# Editing a nanobody against UPF0102 protein H0T91_12725

The target was UPF0102 protein H0T91_12725, from Actinomycetes.

Target sequence: MADGGTGRVGRGADGYVPGPHRPGRQEVGALGEDLAVAELEQQGMEILARNWRCKMGEIDIVALEAAGERRTLVFCEVKCRTGLAFGLPLESITHAKLRKLRHLAAHWLVTQQVHAQDIRLDAIGVVMLPGEPPALTHVRGIG

Starting nanobody, numbered sequentially along the chain: QVQLQESGGGLVQPGGSLRLSCAASGTTVSRSAMGWYRQAPGKERELVASIYSSGTTKYAESVEGRFTISRDNVKNTLYLQMNSLKPEDTAMYYCRDKLRGSWGQGTQVTVSS

In silico complex, binder last:
């Protein structure tokens, strides 16, 4: 049974005054991750971890993609930009970053003892330009 | 084997509060992805709130600001504090361990004058 859920896009009703707002870097990262989570959930994935940390680093999102009896664990890196001065978000994913994510994924699997037929590394780029809806790019299978 | 036992449901007037509990065994709530779901008559089960091992939480838009998910690592128990309850919150509420795919039996919440 896949549980659908909706993420919340960085805005709440309590204490927040609508209007132009320039979020800080931590707020931008959190909003971008919320949008990435919502995108994965809209695709039918169940989120199993967010911001999981160990001694070797951090995994942004771990999700489960189920198609019938085939279960794929998806380890997803999220890159967020509020401008394009440094290129598109996903252009910054290097071979070294992919190798690290692969090691983190292996470590997660051992510690959590979760079963899946397949493992996949994904990336989601989020571009948030003023006055425009966020733009997301989801690349399935980056490593 | 994961076992999840919900409690704390009941009948409450609009505007009232309830706290649901989910005692867990066979899993460690602080190291898992835990959630509360609900199912109203004639509707599909929907996510109400999640808490991940990192402490990150997520809420359905319909309950944001009124409900709070939390956990007690010593008691290995998941909670849902529900404030400002409305008739539309009436449903069977379920605890879930998302990593293991396990569900509790549910506890009924009824909001009625």
């Amino acid at each position: 049974m896949a549980d659908g859920g909706t993420g919340r896009v960085g805005r709440g009703a309590d204490g927040y005054v609508p209007g132009p707002h320039r979020p800080g870097r931590q707020e931008v990262g959190a909003l971008g991750e919320d949008l990435a989570v919502a995108e994965l959930e809209q695709q039918g994935m169940e989120i199993l971890a967010r911001n999981w940390r160990c001694k070797m680093g951090e995994i942004d999102i771990v999700a489960l993609e189920a198609a019938g009896e085939r279960r794929t664990l998806v380890f997803c890196e999220v890159k967020c930009r509020t401008g394009l001065a440094f290129g598109l978000p996903l252009e910054s994913i290097t071979h070294a970053k992919l190798r690290k994510l692969r090691h983190l994924a292996a470590h997660w699997l051992v510690t959590q003892q979760v079963h899946a037929q397949d493992i996949r590394l994904d990336a989601i780029g989020v571009v948030m330009l003023p006055g425009e809806p966020p733009a997301l790019t989801h690349v399935r299978g980056i490593g | 084997q994961v076992q999840l036992q919900e409690s704390g449901g009941g009948l409450v007037q609009p505007g009232g509060s309830l706290r649901l509990s989910c005692a867990a065994s066979g899993t460690t709530v602080s190291r898992s992805a835990m959630g509360w779901y609900r199912q109203a008559p004639g509707k599909e089960r929907e996510l109400v709130a999640s808490i991940y091992s990192s402490g990150t939480t997520k809420y359905a838009e319909s309950v944001e600001g009124r409900f709070t998910i939390s956990r007690d690592n010593v008691k290995n128990t998941l909670y849902l504090q529900m404030n400002s309850l409305k008739p539309e919150d009436t449903a069977m509420y379920y605890c879930r361990d998302k990593l293991r795919g396990s569900w509790g039996q549910g506890t009924q919440v009824t909001v009625s004058s």

All structures and effects of edits were inferred from computer predictions, and none was measured.

## Trial 1: S54Y/R96L

In the binder's CDR2, S54 hydrogen-bonded to the backbone of target R50 and lay against N51. In CDR3, R96 formed a salt bridge with target E46. My guess from the prediction was that S54Y/R96L greatly weakened binding, so the starting design remained the reference, the best so far. The variant had no reliable pose, but leucine could not have kept the salt bridge.

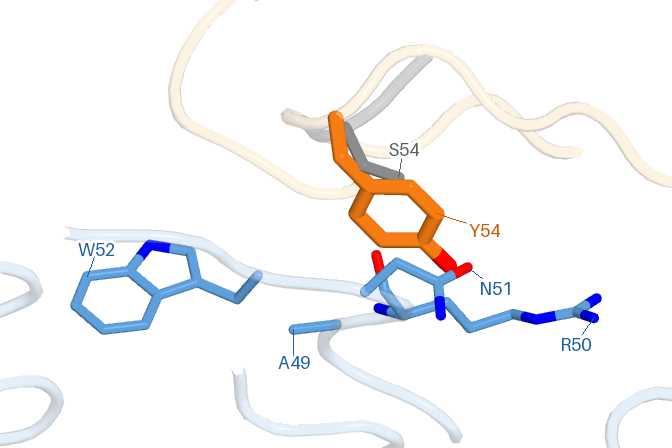
S54Y is overlaid on the earlier pose near target R50 and N51, with the old side chain gray, the new one orange and target residues blue. Dashes in these pictures mark polar contacts in a single prediction; the description keeps to bonds found in a majority of the models.

## Trial 2: S54N/K58A

This trial changed S54 again, along with CDR2's K58, the salt-bridge partner of target E41. The S54N/K58A variant looked like a worse binder than the reference in the model. Its placement was uncertain, though alanine probably cost it the attraction to E41.

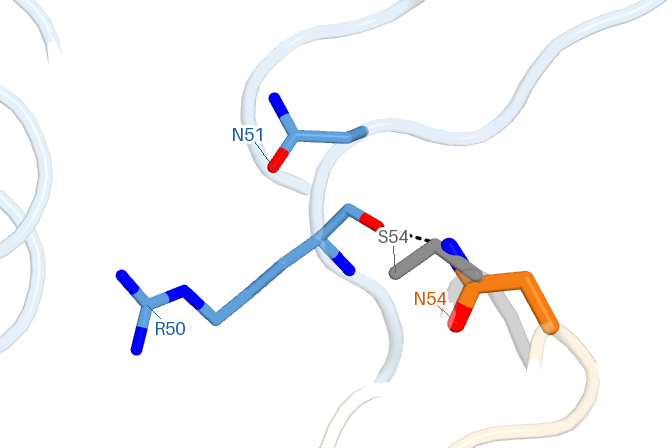
S54N is shown beside target R50 and N51.

## Trial 3: A33R/T56F/K98S

Binder A33, in CDR1, rested on target L48. CDR2's T56 touched target R50 and hydrogen-bonded to N51, while CDR3's K98 lay against target E46. For A33R/T56F/K98S, predicted affinity fell. No dependable structure emerged, but a long, charged arginine may have suited the hydrophobic L48 poorly.

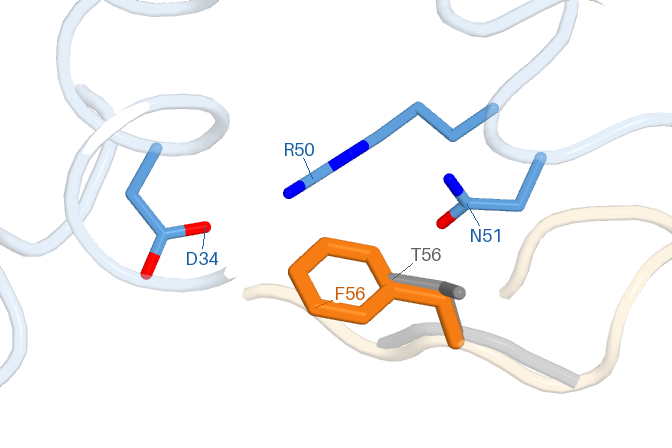
T56F is overlaid on the earlier pose near target D34, R50 and N51.

## Trial 4: A33P/S54L/K58R

These edits revisited the binder's A33 on target L48, S54 at the R50 backbone, and K58 opposite E41. When A33P/S54L/K58R was introduced, predicted binding improved, and this variant became the reference.

The pose shifted. P33 still sat on L48, while L54 traded the serine's contacts for packing against target W52. R58 kept the E41 salt bridge, despite lying near the target's similarly charged R50. Elsewhere, binder K98 gained a salt bridge to E46, the backbone of binder L99 hydrogen-bonded to target R71, and T56 stopped packing against R50. Leucine against an aromatic ring plausibly helped, but no edit was tested alone.

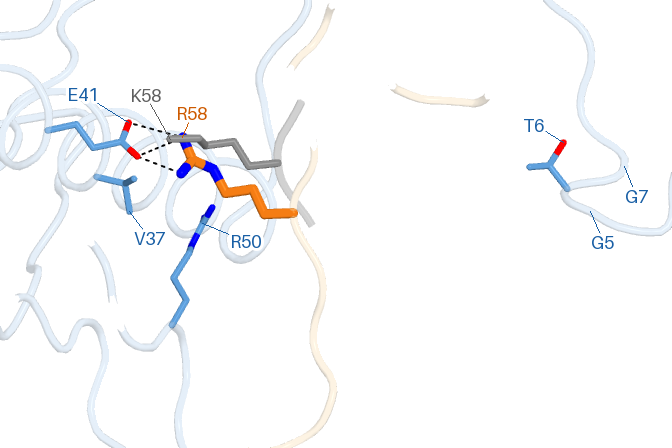
K58R is shown with target V37, E41 and R50.

## Trial 5: S53T/R58L

CDR2's S53 only grazed target W52 and Q112, whereas R58 paired with target E41. My reading of the prediction was that S53T/R58L weakened binding sharply. Without a trustworthy pose, the lost positive charge seemed a likelier cause than threonine's extra methyl group.

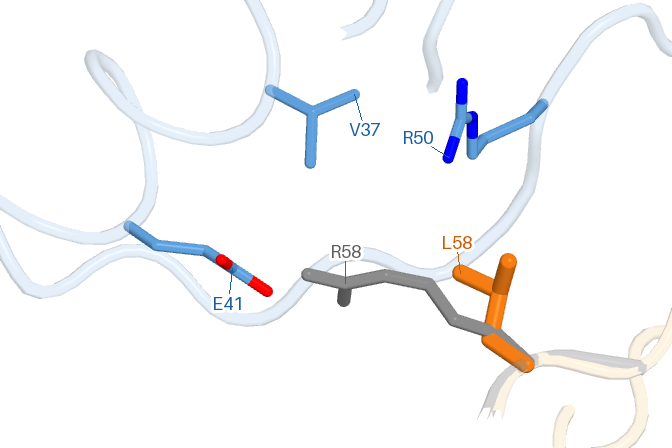
R58L is overlaid on the earlier pose near target V37, E41 and R50.

## Trial 6: L54F/R96Q/K98S

Binder L54 leaned on target W52. R96 and K98 both formed salt bridges with target E46, and K98 also hydrogen-bonded to the I47 backbone. The modelled L54F/R96Q/K98S variant looked like a far worse binder than the reference. It could not be placed with confidence, perhaps because both charges facing E46 were gone.

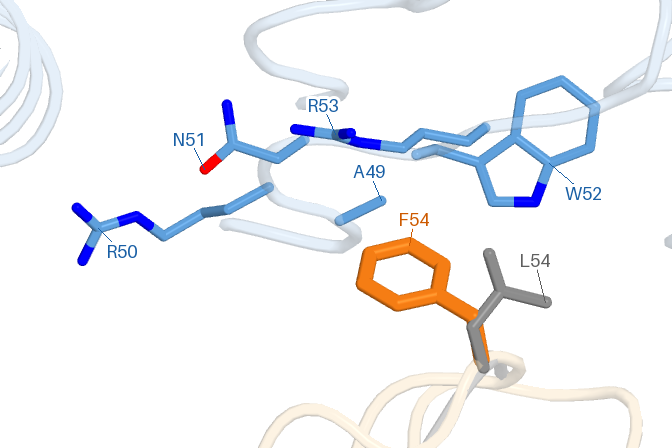
L54F is overlaid on the earlier pose near target W52 and R53.

## Trial 7: R31S/Y52F

CDR1's R31 used its backbone to hydrogen-bond to target Q112, and CDR2's Y52 lay across target I47, L48 and A49. For R31S/Y52F, computed affinity dropped steeply, and the pose was uncertain. The old contacts did not explain this, since serine retained a backbone and phenylalanine an aromatic ring.

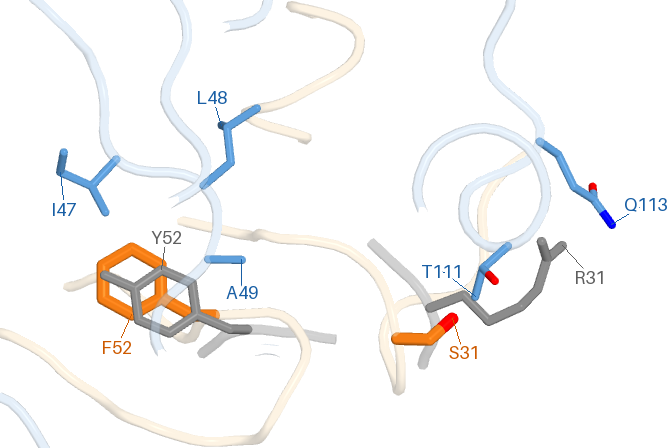
R31S/Y52F is shown with target I47, L48, A49, T111 and Q113.

## Trial 8: S32E/P33I/Y52D

CDR1's S32 just brushed target Q112, while binder P33 and Y52 shared target L48. When S32E/P33I/Y52D went into the reference, predicted binding declined markedly. No reliable complex resulted, but aspartate would have put a charge where a ring had covered a hydrophobic stretch.

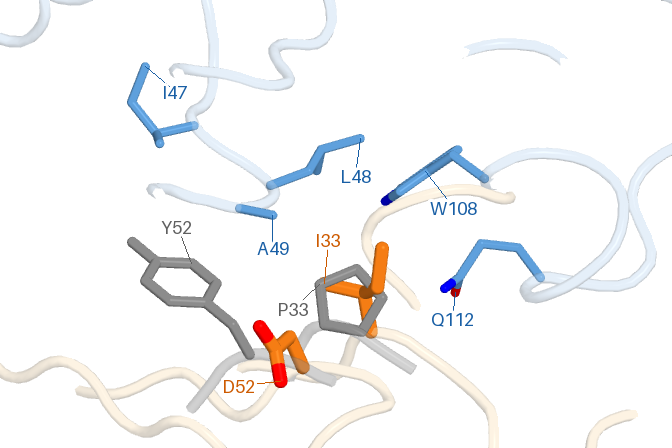
P33I and Y52D are shown with target I47, L48 and A49.

## Trial 9: R58K/K98S/L99F

Binder R58 and K98 paired with target E41 and E46, respectively. CDR3's L99 nestled among target L48, W108, Q112 and V114. My guess from the model was that R58K/K98S/L99F greatly weakened binding. The pose was unresolved. Lysine at 58 had reached E41 in the starting design, so I suspected the lost K98 charge or crowding by phenylalanine.

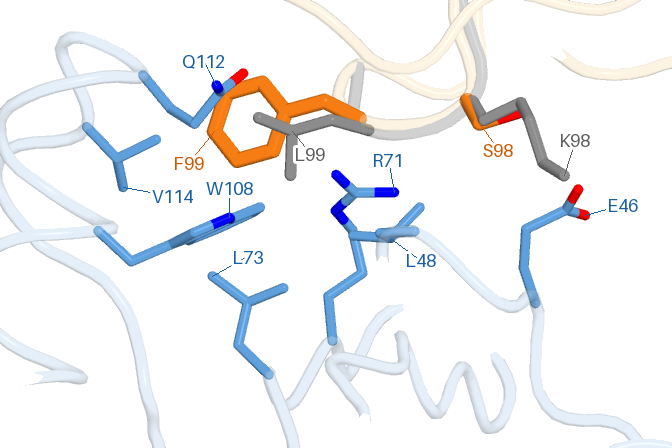
K98S and L99F are overlaid on the earlier pose near target E46, L48, W108 and V114.

## Trial 10: R31V/L54N/K98E

Here the binder's R31 met target Q112, L54 met W52, and K98 met E46. The R31V/L54N/K98E variant looked like a much poorer binder in the prediction. It had no convincing pose, although glutamate at 98 would be expected to repel E46.

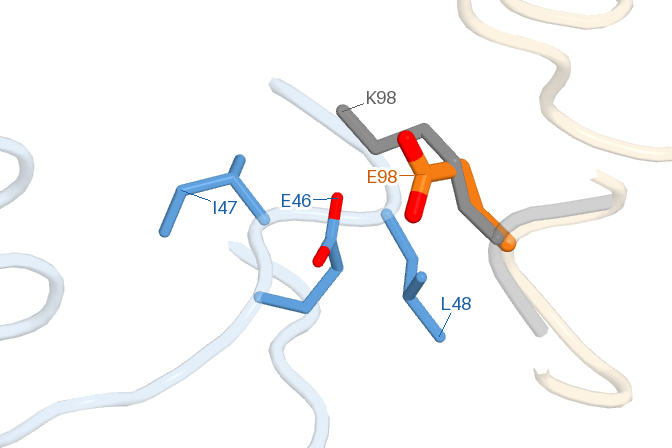
K98E is overlaid on the earlier pose near target E46, I47 and L48.

## Trial 11: R31L/P33Q/L54N

Along with R31 and its backbone bond to target Q112, this trial changed P33 and L54, which covered target L48 and W52. For R31L/P33Q/L54N, predicted affinity fell a long way. The binder's position was unclear, but two polar amides were probably poor substitutes for nonpolar packing.

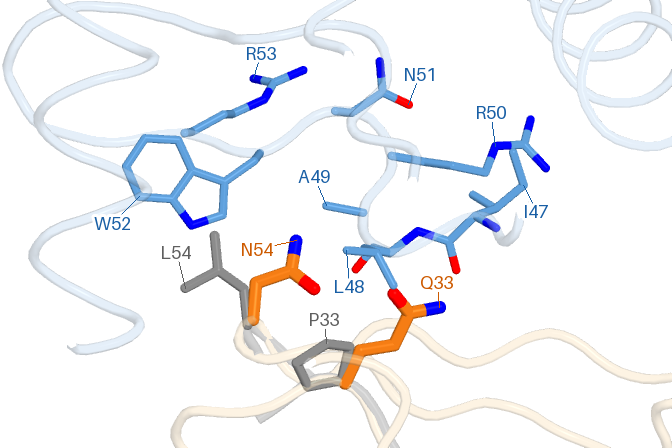
P33Q and L54N are overlaid on the earlier pose near target L48 and W52.

## Trial 12: S32D/P33R/R58Q

Binder S32 skimmed target Q112, P33 sat on L48, and R58 bridged to E41. When S32D/P33R/R58Q was introduced, modelled binding declined severely, with no dependable pose. Two earlier suspects recurred: arginine beside L48 and a neutral residue opposite E41.

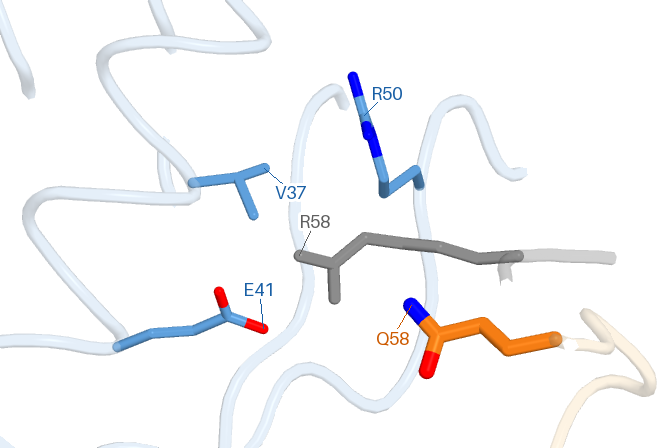
R58Q is shown with target V37, E41 and R50.

## Trial 13: S32N/K98N/L99N

Binder S32 had only its light contact with target Q112, whereas K98 engaged E46 and L99 filled the patch around W108. I took the prediction to mean that S32N/K98N/L99N weakened binding greatly. The complex was uncertain, but asparagine could plausibly replace neither lysine's charge nor leucine's hydrophobic surface.

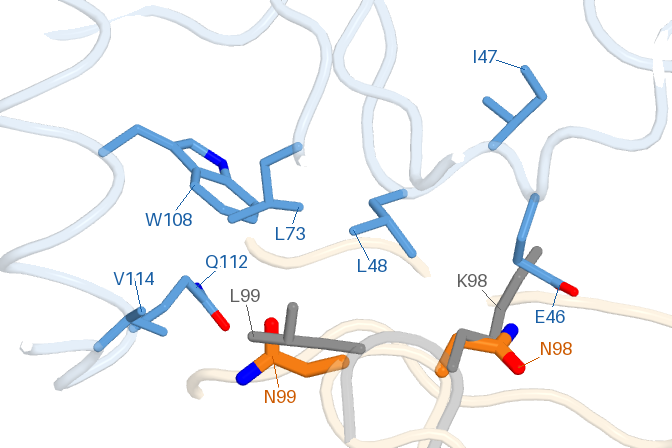
K98N and L99N are overlaid on the earlier pose near target E46, L48, W108 and V114.

## Trial 14: R31Y/T56N

Binder R31 bonded to target Q112 through its backbone, and T56 had no consistent target contact in the reference. The modelled R31Y/T56N variant looked like a far better binder and became the new reference.

Y31 kept the backbone bond to Q112, and N56 added a hydrogen bond to the backbone of target R50. Binder L54 now touched target R53 as well as W52. Asparagine's amide may have secured CDR2 against the target strand. Tyrosine showed no new contact, but its contribution could not be separated from asparagine's.

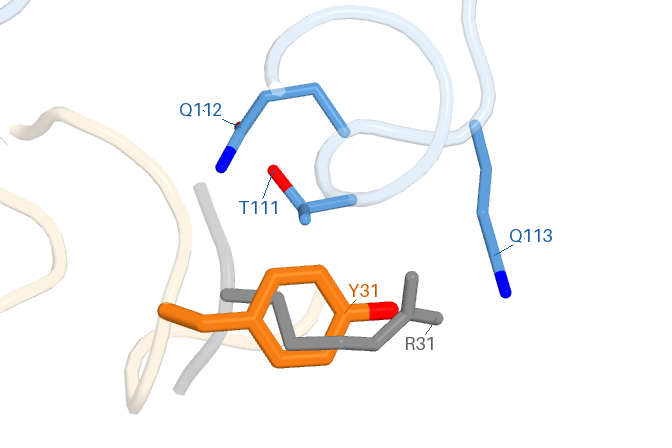
R31Y is shown with target T111, Q112 and Q113.

## Trial 15: Y52I/L54I

Binder Y52 covered target I47, L48 and A49, and L54 rested on W52 and R53. For Y52I/L54I, predicted affinity fell far below the reference. No reliable pose appeared. Both positions stayed hydrophobic, which suggested that shape mattered too, since isoleucine branches near the backbone and has no flat ring.

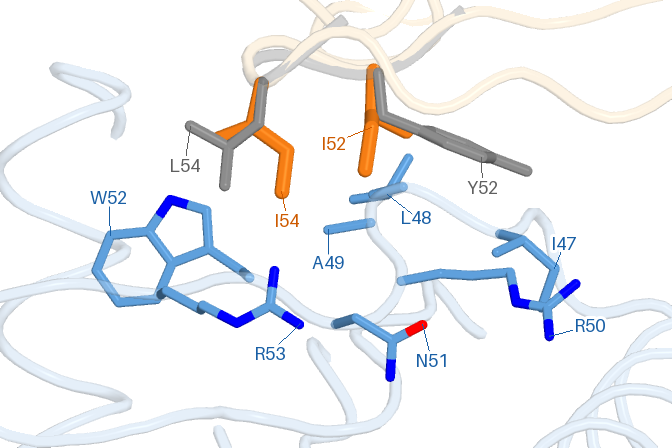
Y52I/L54I is overlaid on the earlier pose near target I47, L48, A49, W52 and R53.

## Trial 16: P33Y/M34F/K98S

Binder P33 lay on target L48, its CDR1 neighbour M34 had no lasting target contact, and K98 engaged E46 and I47. When P33Y/M34F/K98S was introduced, predicted binding declined sharply, and the pose was unresolved. Added bulk in CDR1 or the lost charge could have been responsible.

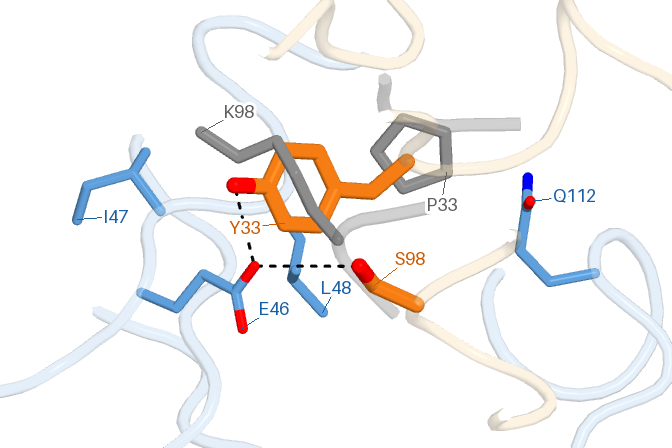
P33Y and K98S are overlaid on the earlier pose near target E46, I47 and L48.

## The final design and the target's preferences

The best design came from trial 14 and carried R31Y/A33P/S54L/T56N/K58R. It was predicted to bind far better than the starting design, with a confidently modelled interface.

Final sequence: QVQLQESGGGLVQPGGSLRLSCAASGTTVSYSPMGWYRQAPGKERELVASIYSLGNTRYAESVEGRFTISRDNVKNTLYLQMNSLKPEDTAMYYCRDKLRGSWGQGTQVTVSS

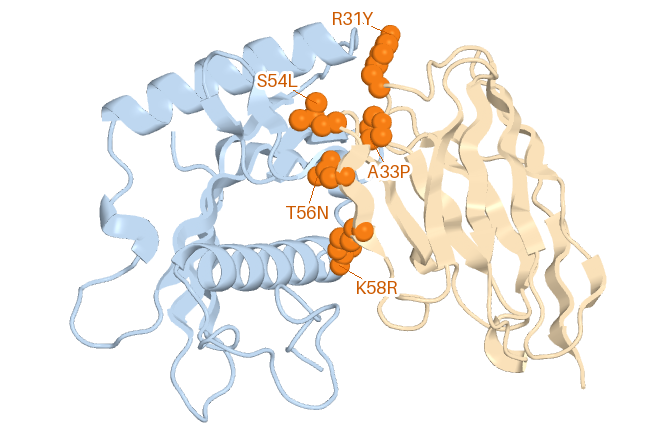
The final complex is shown with the target pale blue, the binder pale orange and the side chains that differ from the start as orange spheres.

The predictions favored close-fitting nonpolar packing around target L48: a compact proline at binder position 33, tyrosine at 52, and leucine at 99, which also reached target L73, W108 and V114. They favored another leucine, at 54, against target W52 and R53.

Around this core, they favored positive charges facing the target's glutamates: R58 for E41, and R96 and K98 for E46, which also took a hydrogen bond from the binder's framework Y37. Further hydrogen bonds joined binder N56 to the target's R50 backbone, binder R100 to the Q112 backbone, and the backbone of binder Y31 to Q112.

The predictions disfavored variants that removed those positive charges, put larger side chains than proline at 33, or replaced Y52 or L99. Because every trial combined edits, these preferences were firmer for the combinations than for any single residue.